The target was the cell division protein ZapA from an unclassified Spirochaetota bacterium, possibly one domain of it: MDGRSVEVNILGSSFTIQSRYDPRYMGEVIAYLKDKIREIQAATGAQDPLKIALLAALNVVDELLAKRGESSREIEELTERLIERIDQSLVEN

The starting design was a three-helix minibinder of 86 residues: SAAAANRRLREAVERFPERTDESEAEKVFEVFQELLAFTARIVAILKDNDDDDDDEEAEEEYRRFGILMSILGDIARNAYEKALSQ

Co-folded model of the target and the binder:
Amino acid sequence: MDGRSVEVNILGSSFTIQSRYDPRYMGEVIAYLKDKIREIQAATGAQDPLKIALLAALNVVDELLAKRGESSREIEELTERLIERIDQSLVEN
Amino acid sequence: SAAAANRRLREAVERFPERTDESEAEKVFEVFQELLAFTARIVAILKDNDDDDDDEEAEEEYRRFGILMSILGDIARNAYEKALSQ
Repeated sequence: MDGRSVEVNILGSSFTIQSRYDPRYMGEVIAYLKDKIREIQAATGAQDPLKIALLAALNVVDELLAKRGESSREIEELTERLIERIDQSLVEN
Repeated sequence: SAAAANRRLREAVERFPERTDESEAEKVFEVFQELLAFTARIVAILKDNDDDDDDEEAEEEYRRFGILMSILGDIARNAYEKALSQ
């Protein structure tokens, strides 16, 4: 069984991503992600790849919720816990 | 609403320092891992809300979302590992 490899150049680094999905489909997904990352960089000026990846993930979630999401108490509760976690991480030690 | 809560989460993330040392990178990466668990819960909740129909468009959207999050996870791990090696 052969894995499919797709080469990705994102955030100034090149990766090879292994996937069982059609490479043409994967190319479209990767192009979308590059556009999303470009938007994050333009909007925030962020330069740290780890922070950019996190912000991009949140934007992907936001788009999913905008298309499919209905208000959910559970989603709001999970979000509040994560915000609290972030606030705790920002506290000076 | 869920969208408003997610916006607040984005704003909170933007408050992390622009450059992260090893300790800060660990904190950001831990938040990323928690976000991944969070997204799995989101998809489960959304699927429960959508299951009345065989909505092929929704299933494709969830599949695509999963792939995107997997790629971002790889990017984040690579970035974290690079931060540790500095």

The site was largely helical and hydrophobic. The binder's first two helices lay against target Leu54, Leu58, Leu82 and Ile86, while its third ran past target Tyr32, Leu33 and Val60 toward strands bearing Ile10 and Phe15. All structures and binding effects were evaluated in silico, and none was measured. Each step edited the parent sequence, the best design up to that point.

The first step, lysine in place of Leu68 in the third helix, was predicted to be harmless. Lysine kept the leucine's contacts with target Tyr32, Leu33 and Val60 but lost Val29. Its long aliphatic stem probably stood in for leucine. Like every neutral variant, it was set aside.

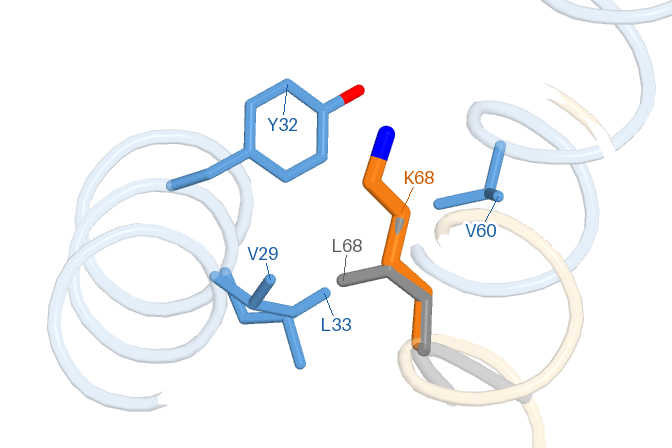
Lysine in place of Leu68 near target Val29, Tyr32, Leu33 and Val60, with the old side chain gray, the new one orange and target residues blue. Dashes in these pictures mark polar contacts in a single prediction; the discussion ignores those that don't recur across predictions.

The second step put asparagine in place of Arg19, aspartate in place of Asn49, aspartate in place of Glu61 and leucine in place of Tyr62. Together they were computed to be neutral. Positions 19 and 49, in the first and second helices, hardly engaged the target. In the third helix, Asp61 kept the salt bridge to target Arg68 and added one to Lys67, while Leu62 met target Leu64 as tyrosine had.

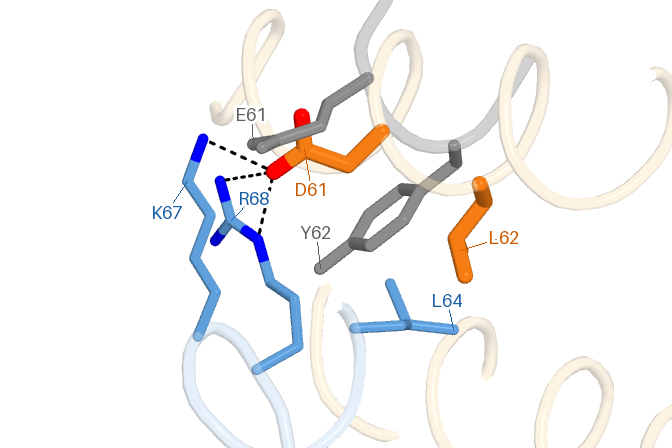
Aspartate in place of Glu61 and leucine in place of Tyr62, beside target Leu64, Lys67 and Arg68.

Valine in place of Ile75, in the third helix, left predicted binding about unchanged. The smaller branched side chain still rested against target Ile10 and Phe15 and now also touched Leu11, so either hydrophobic residue seemed to fit.

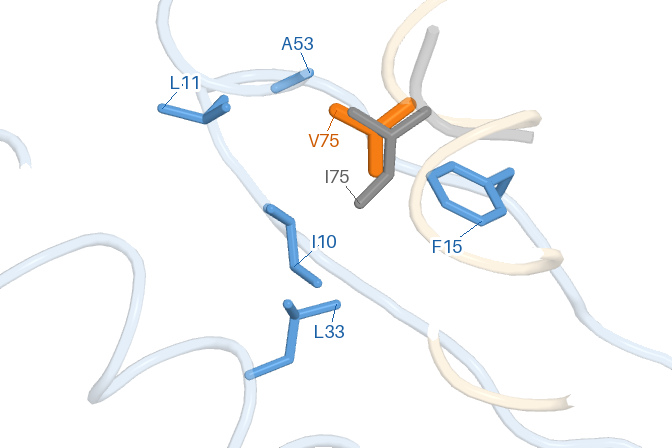
Valine in place of Ile75, with target Ile10, Leu11 and Phe15.

Next, glutamine in place of Phe38 in the second helix was level with the parent sequence by the score. The ring had covered target Leu78 and Thr79, whereas glutamine reached only Leu78. An aromatic residue appeared dispensable here.

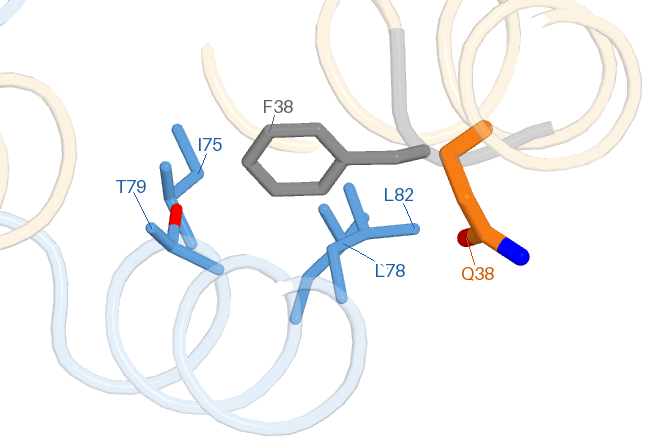
Glutamine in place of Phe38, near target Leu78, Thr79 and Leu82.

Lysine in place of Arg10, in the first helix, was predicted to be harmless. It preserved the packing against target Leu58 and the salt bridge to Asp62, as a long cationic side chain might. A new hydrogen bond to target Asn59 brought no evident gain.

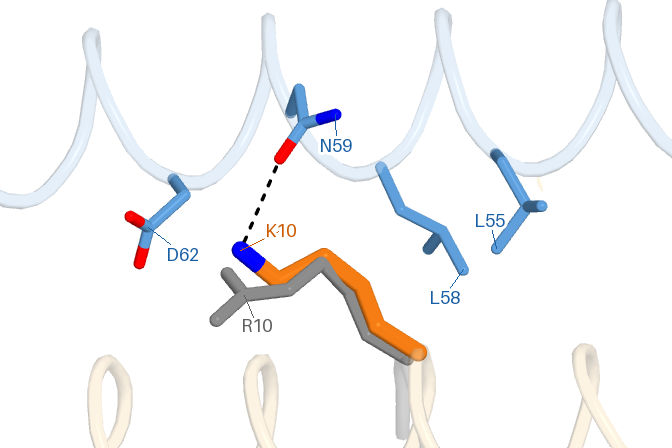
Lysine in place of Arg10, with target Leu58, Asn59 and Asp62.

The sixth step combined lysine in place of Arg10 with three edits in the third helix: arginine in place of Glu57, asparagine in place of Glu61 and arginine in place of Leu72. The set was predicted to weaken binding greatly. Lys10 behaved as before, and Arg57 merely grazed target Lys67 from a previously idle position. Asn61 lost the salt bridge to target Arg68. Leucine at 72 had nestled against target Leu33, Ala56 and Ala57, but arginine found no stable partner. A charge in that nonpolar patch was a plausible cause, although it was not tested alone.

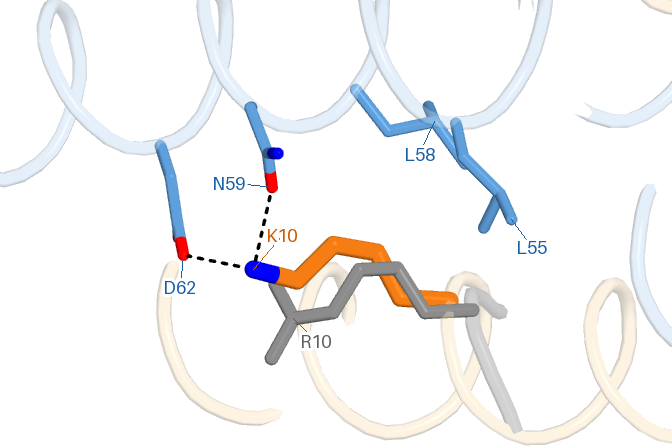
Lysine in place of Arg10 in the sixth step, near target Leu55, Leu58, Asn59 and Asp62.

The seventh step placed serine in place of Ala2, tyrosine in place of Phe29, valine in place of Ile75 and arginine in place of Lys82. This combination was computed to be favorable. Early in the first helix, Ser2 made a backbone hydrogen bond with target Glu76, which alanine had only brushed. Tyr29, in the second helix, kept the ring contact with target Leu50, and Val75 again added target Leu11. Late in the third helix, Arg82 retained the hydrogen bond to target Ser13 and gained one to the Leu11 backbone, as suits a guanidinium group with several donors. Valine alone had been neutral, and no single edit could be credited. All four entered the parent sequence.

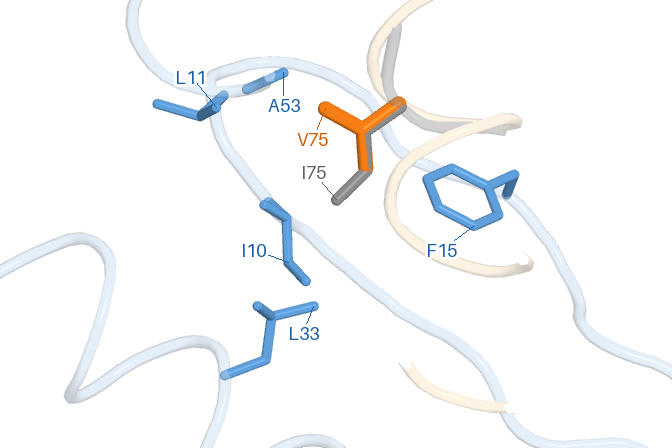
Valine in place of Ile75 in the seventh step, among target Ile10, Leu11, Phe15, Leu33 and Ala53.

Then came histidine in place of Leu9, aspartate in place of Glu60, threonine in place of Glu61 and asparagine in place of Leu72. They were predicted to destabilize the complex severely. The variant could not be positioned reliably, so only the old contacts were informative. Leu9, in the first helix, had sat among target Leu58, Thr79, Leu82 and Ile83. Glu60 had hydrogen-bonded to target Tyr25, and Glu61 had paired with target Arg68. Making both Leu9 and Leu72 polar probably cost hydrophobic packing on two helices, though the lost glutamates may also have mattered.

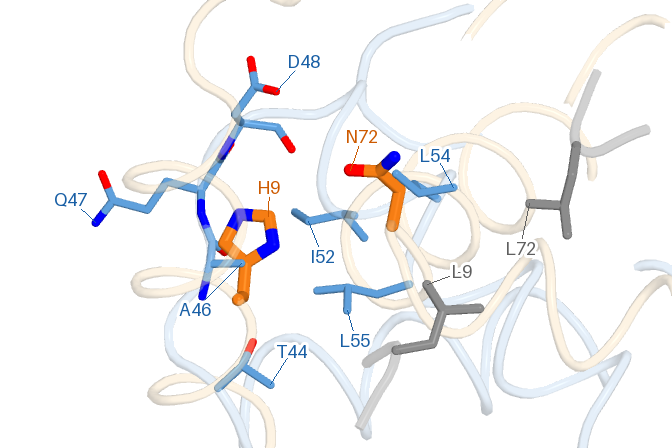
Asparagine in place of Leu72 and histidine in place of Leu9, with the variant overlaid on the earlier pose and target Gln47, Asp48, Ile52, Leu54 and Leu55 drawn.

Isoleucine in place of Arg8, in the first helix, was computed to be neutral. It kept the contact with target Ile83 and gave up the salt bridge to Glu80, which therefore seemed to contribute little.

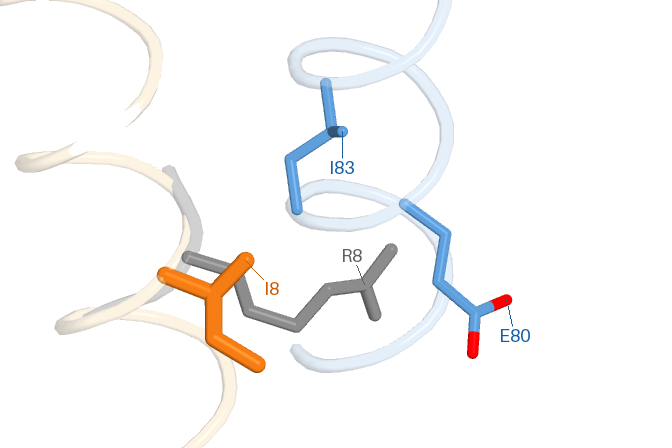
Isoleucine in place of Arg8, beside target Glu80 and Ile83.

The tenth step tried proline in place of Ser1, tyrosine in place of Phe32, serine in place of Val75 and lysine in place of Arg82. The result was inferior by the score. At the binder's tip, proline lost the backbone hydrogen bond with target Glu76. Tyr32, in the second helix, still met target Ala53, Leu54 and Ala57, but brought a hydroxyl to nonpolar surroundings. Ser75 lost target Leu11 and offered a polar group to Ile10 and Phe15, while Lys82 held neither of arginine's hydrogen bonds. These possible costs could not be separated.

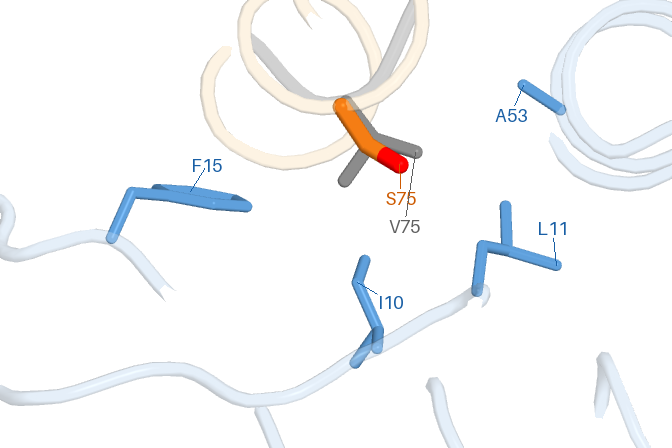
Serine in place of Val75, with target Ile10, Leu11 and Phe15.

With isoleucine in place of Glu14, in the first helix, predicted binding scarcely moved. Both residues touched target Leu55 and made a backbone hydrogen bond with Lys51, neither of which required an acid.

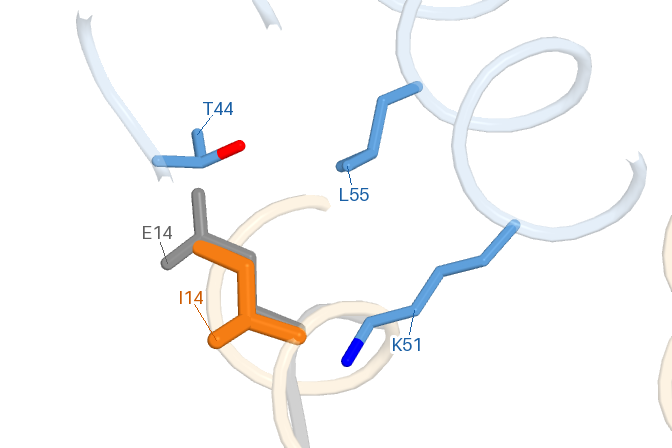
Isoleucine in place of Glu14, near target Lys51 and Leu55.

The twelfth step used tryptophan in place of Val13, lysine in place of Thr20, glycine in place of Phe65 and valine in place of Ile71. The group was predicted to be harmful. In the first helix, Trp13 gained target Lys51 and Ile86 but left Leu58. In the following loop, Lys20 lost threonine's hydrogen bond to target Asp48. In the third helix, Val71 traded target Ile17 for Ile30, and glycine all but abandoned the ring's contacts with target Val60, Val61 and Leu64. That lost packing, with glycine's poor helix propensity, was a likely but unproven contributor.

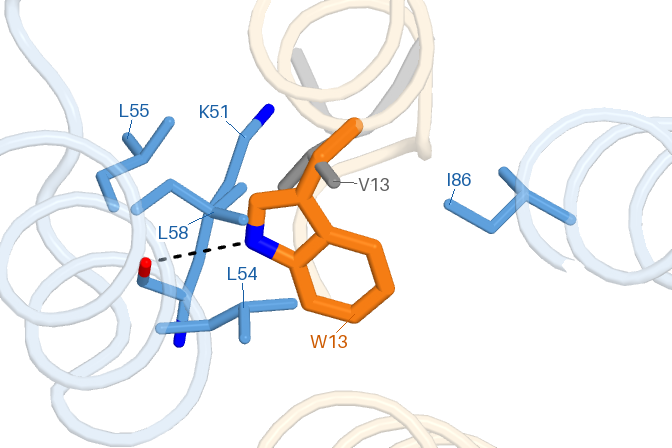
Tryptophan in place of Val13, among target Lys51, Leu54, Leu55, Leu58 and Ile86.

Lysine in place of Arg10, now on the updated parent sequence, was again predicted to be harmless. It kept target Leu58 and Asp62 and added Asn59, reinforcing the idea that either cation served.

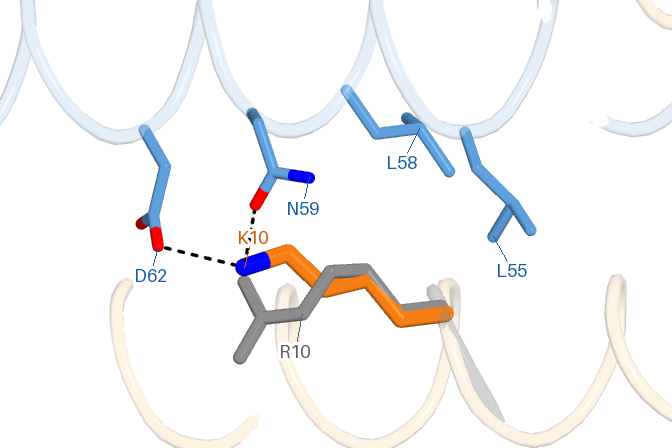
Lysine in place of Arg10 in the thirteenth step, with target Leu58, Asn59 and Asp62.

Asparagine in place of Ser1, threonine in place of Arg8, alanine in place of Ile45 and tyrosine in place of Arg63 were together computed to be unfavorable. Asn1 kept the bond with target Glu76, and Tyr63, in the third helix, stayed against target Tyr21. Thr8 dropped the salt bridge to target Glu80, a loss tolerated earlier. Ala45, in the second helix, retained target Ile75 but no longer reached Glu74, and binder Glu60 lost target Tyr25. The contacts singled out no cause.

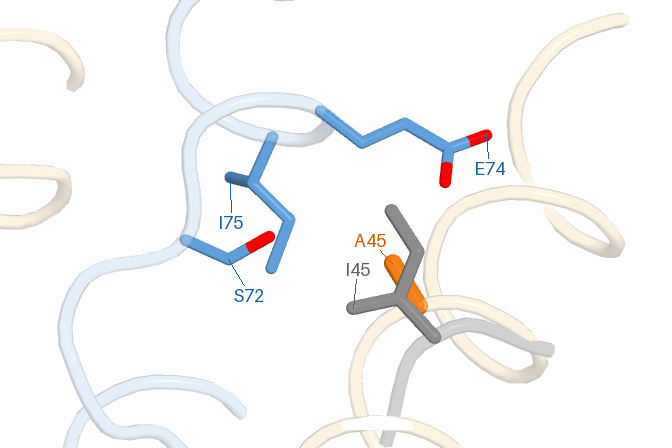
Alanine in place of Ile45, near target Ser72, Glu74 and Ile75.

The fifteenth step brought alanine in place of Ser2, glutamate in place of Phe38, glutamine in place of Asp74 and lysine in place of Arg82. Overall it was computed to be neutral. Ala2 and Lys82 gave up their positions' hydrogen bonds to the target. Glu38 lost target Leu82 but formed a salt bridge with Arg81, and Gln74, in the third helix, kept the contact with target Phe15. Either the lost bonds mattered little or the other edits compensated.

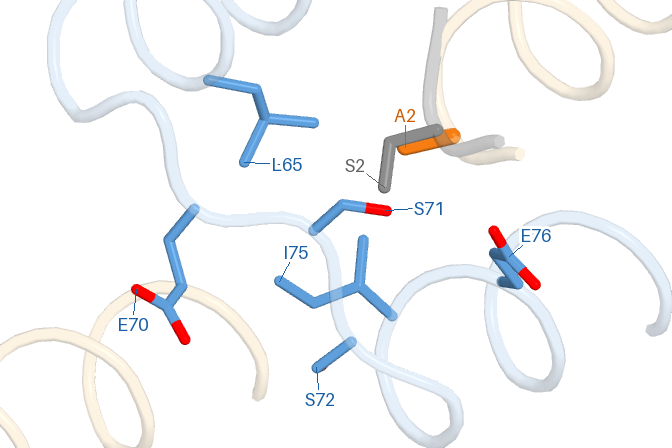
Alanine in place of Ser2, near target Ser71, Ser72, Ile75 and Glu76.

Leucine in place of Pro17, near the end of the first helix, was predicted to strengthen binding. Proline had only skimmed target Lys51. Leucine packed against Lys51, Leu54 and Leu55, and made a backbone hydrogen bond with Lys51 as binder Glu14 lost its own. The larger side chain probably covered more hydrophobic surface, and removing proline may have eased the helix. This edit joined the parent sequence.

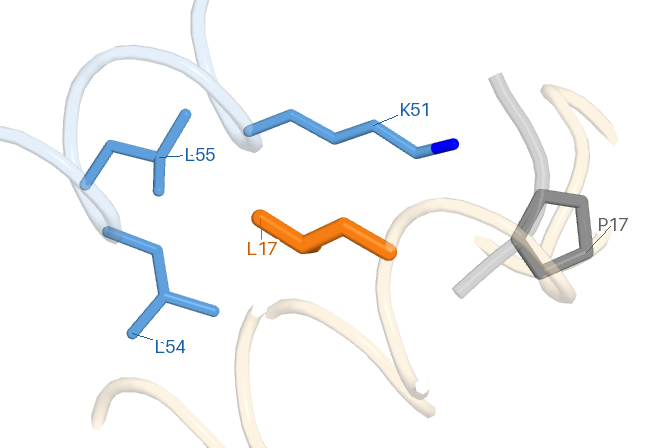
Leucine in place of Pro17, with the old binder overlaid on the new pose beside target Lys51, Leu54 and Leu55.

The best design thus carried Ser2, Leu17, Tyr29, Val75 and Arg82. It was far superior to the start by the score, and its interface was confidently predicted: SSAAANRRLREAVERFLERTDESEAEKVYEVFQELLAFTARIVAILKDNDDDDDDEEAEEEYRRFGILMSILGDVARNAYERALSQ

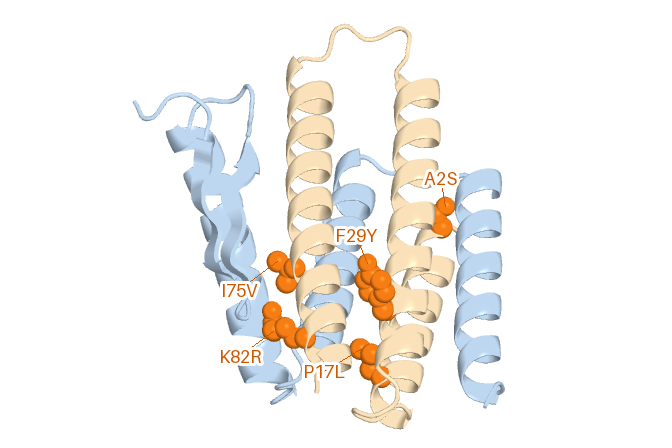
The whole final complex, with the target pale blue, the binder pale orange and side chains differing from the start as orange spheres.

Overall, the predictions favored hydrophobic coverage of this target. The clearest case was leucine at binder position 17, against target Leu54 and Leu55, the only edit predicted to help on its own. Grouped edits suggested keeping leucine at binder positions 9 and 72, a large nonpolar residue at 65, and valine or isoleucine at 75. Among the binder's charges, the predictions were compatible with either cation at 10, facing target Asp62, and leaned toward an acid at 61, facing target Arg68. Positions 8, 14, 38 and 68 tolerated changes in chemistry, and extra hydrogen bonds did not reliably help. The edits to avoid, on the evidence of combinations only, were polar residues at 9, 72 or 75, glycine at 65 and removal of the charge at 61.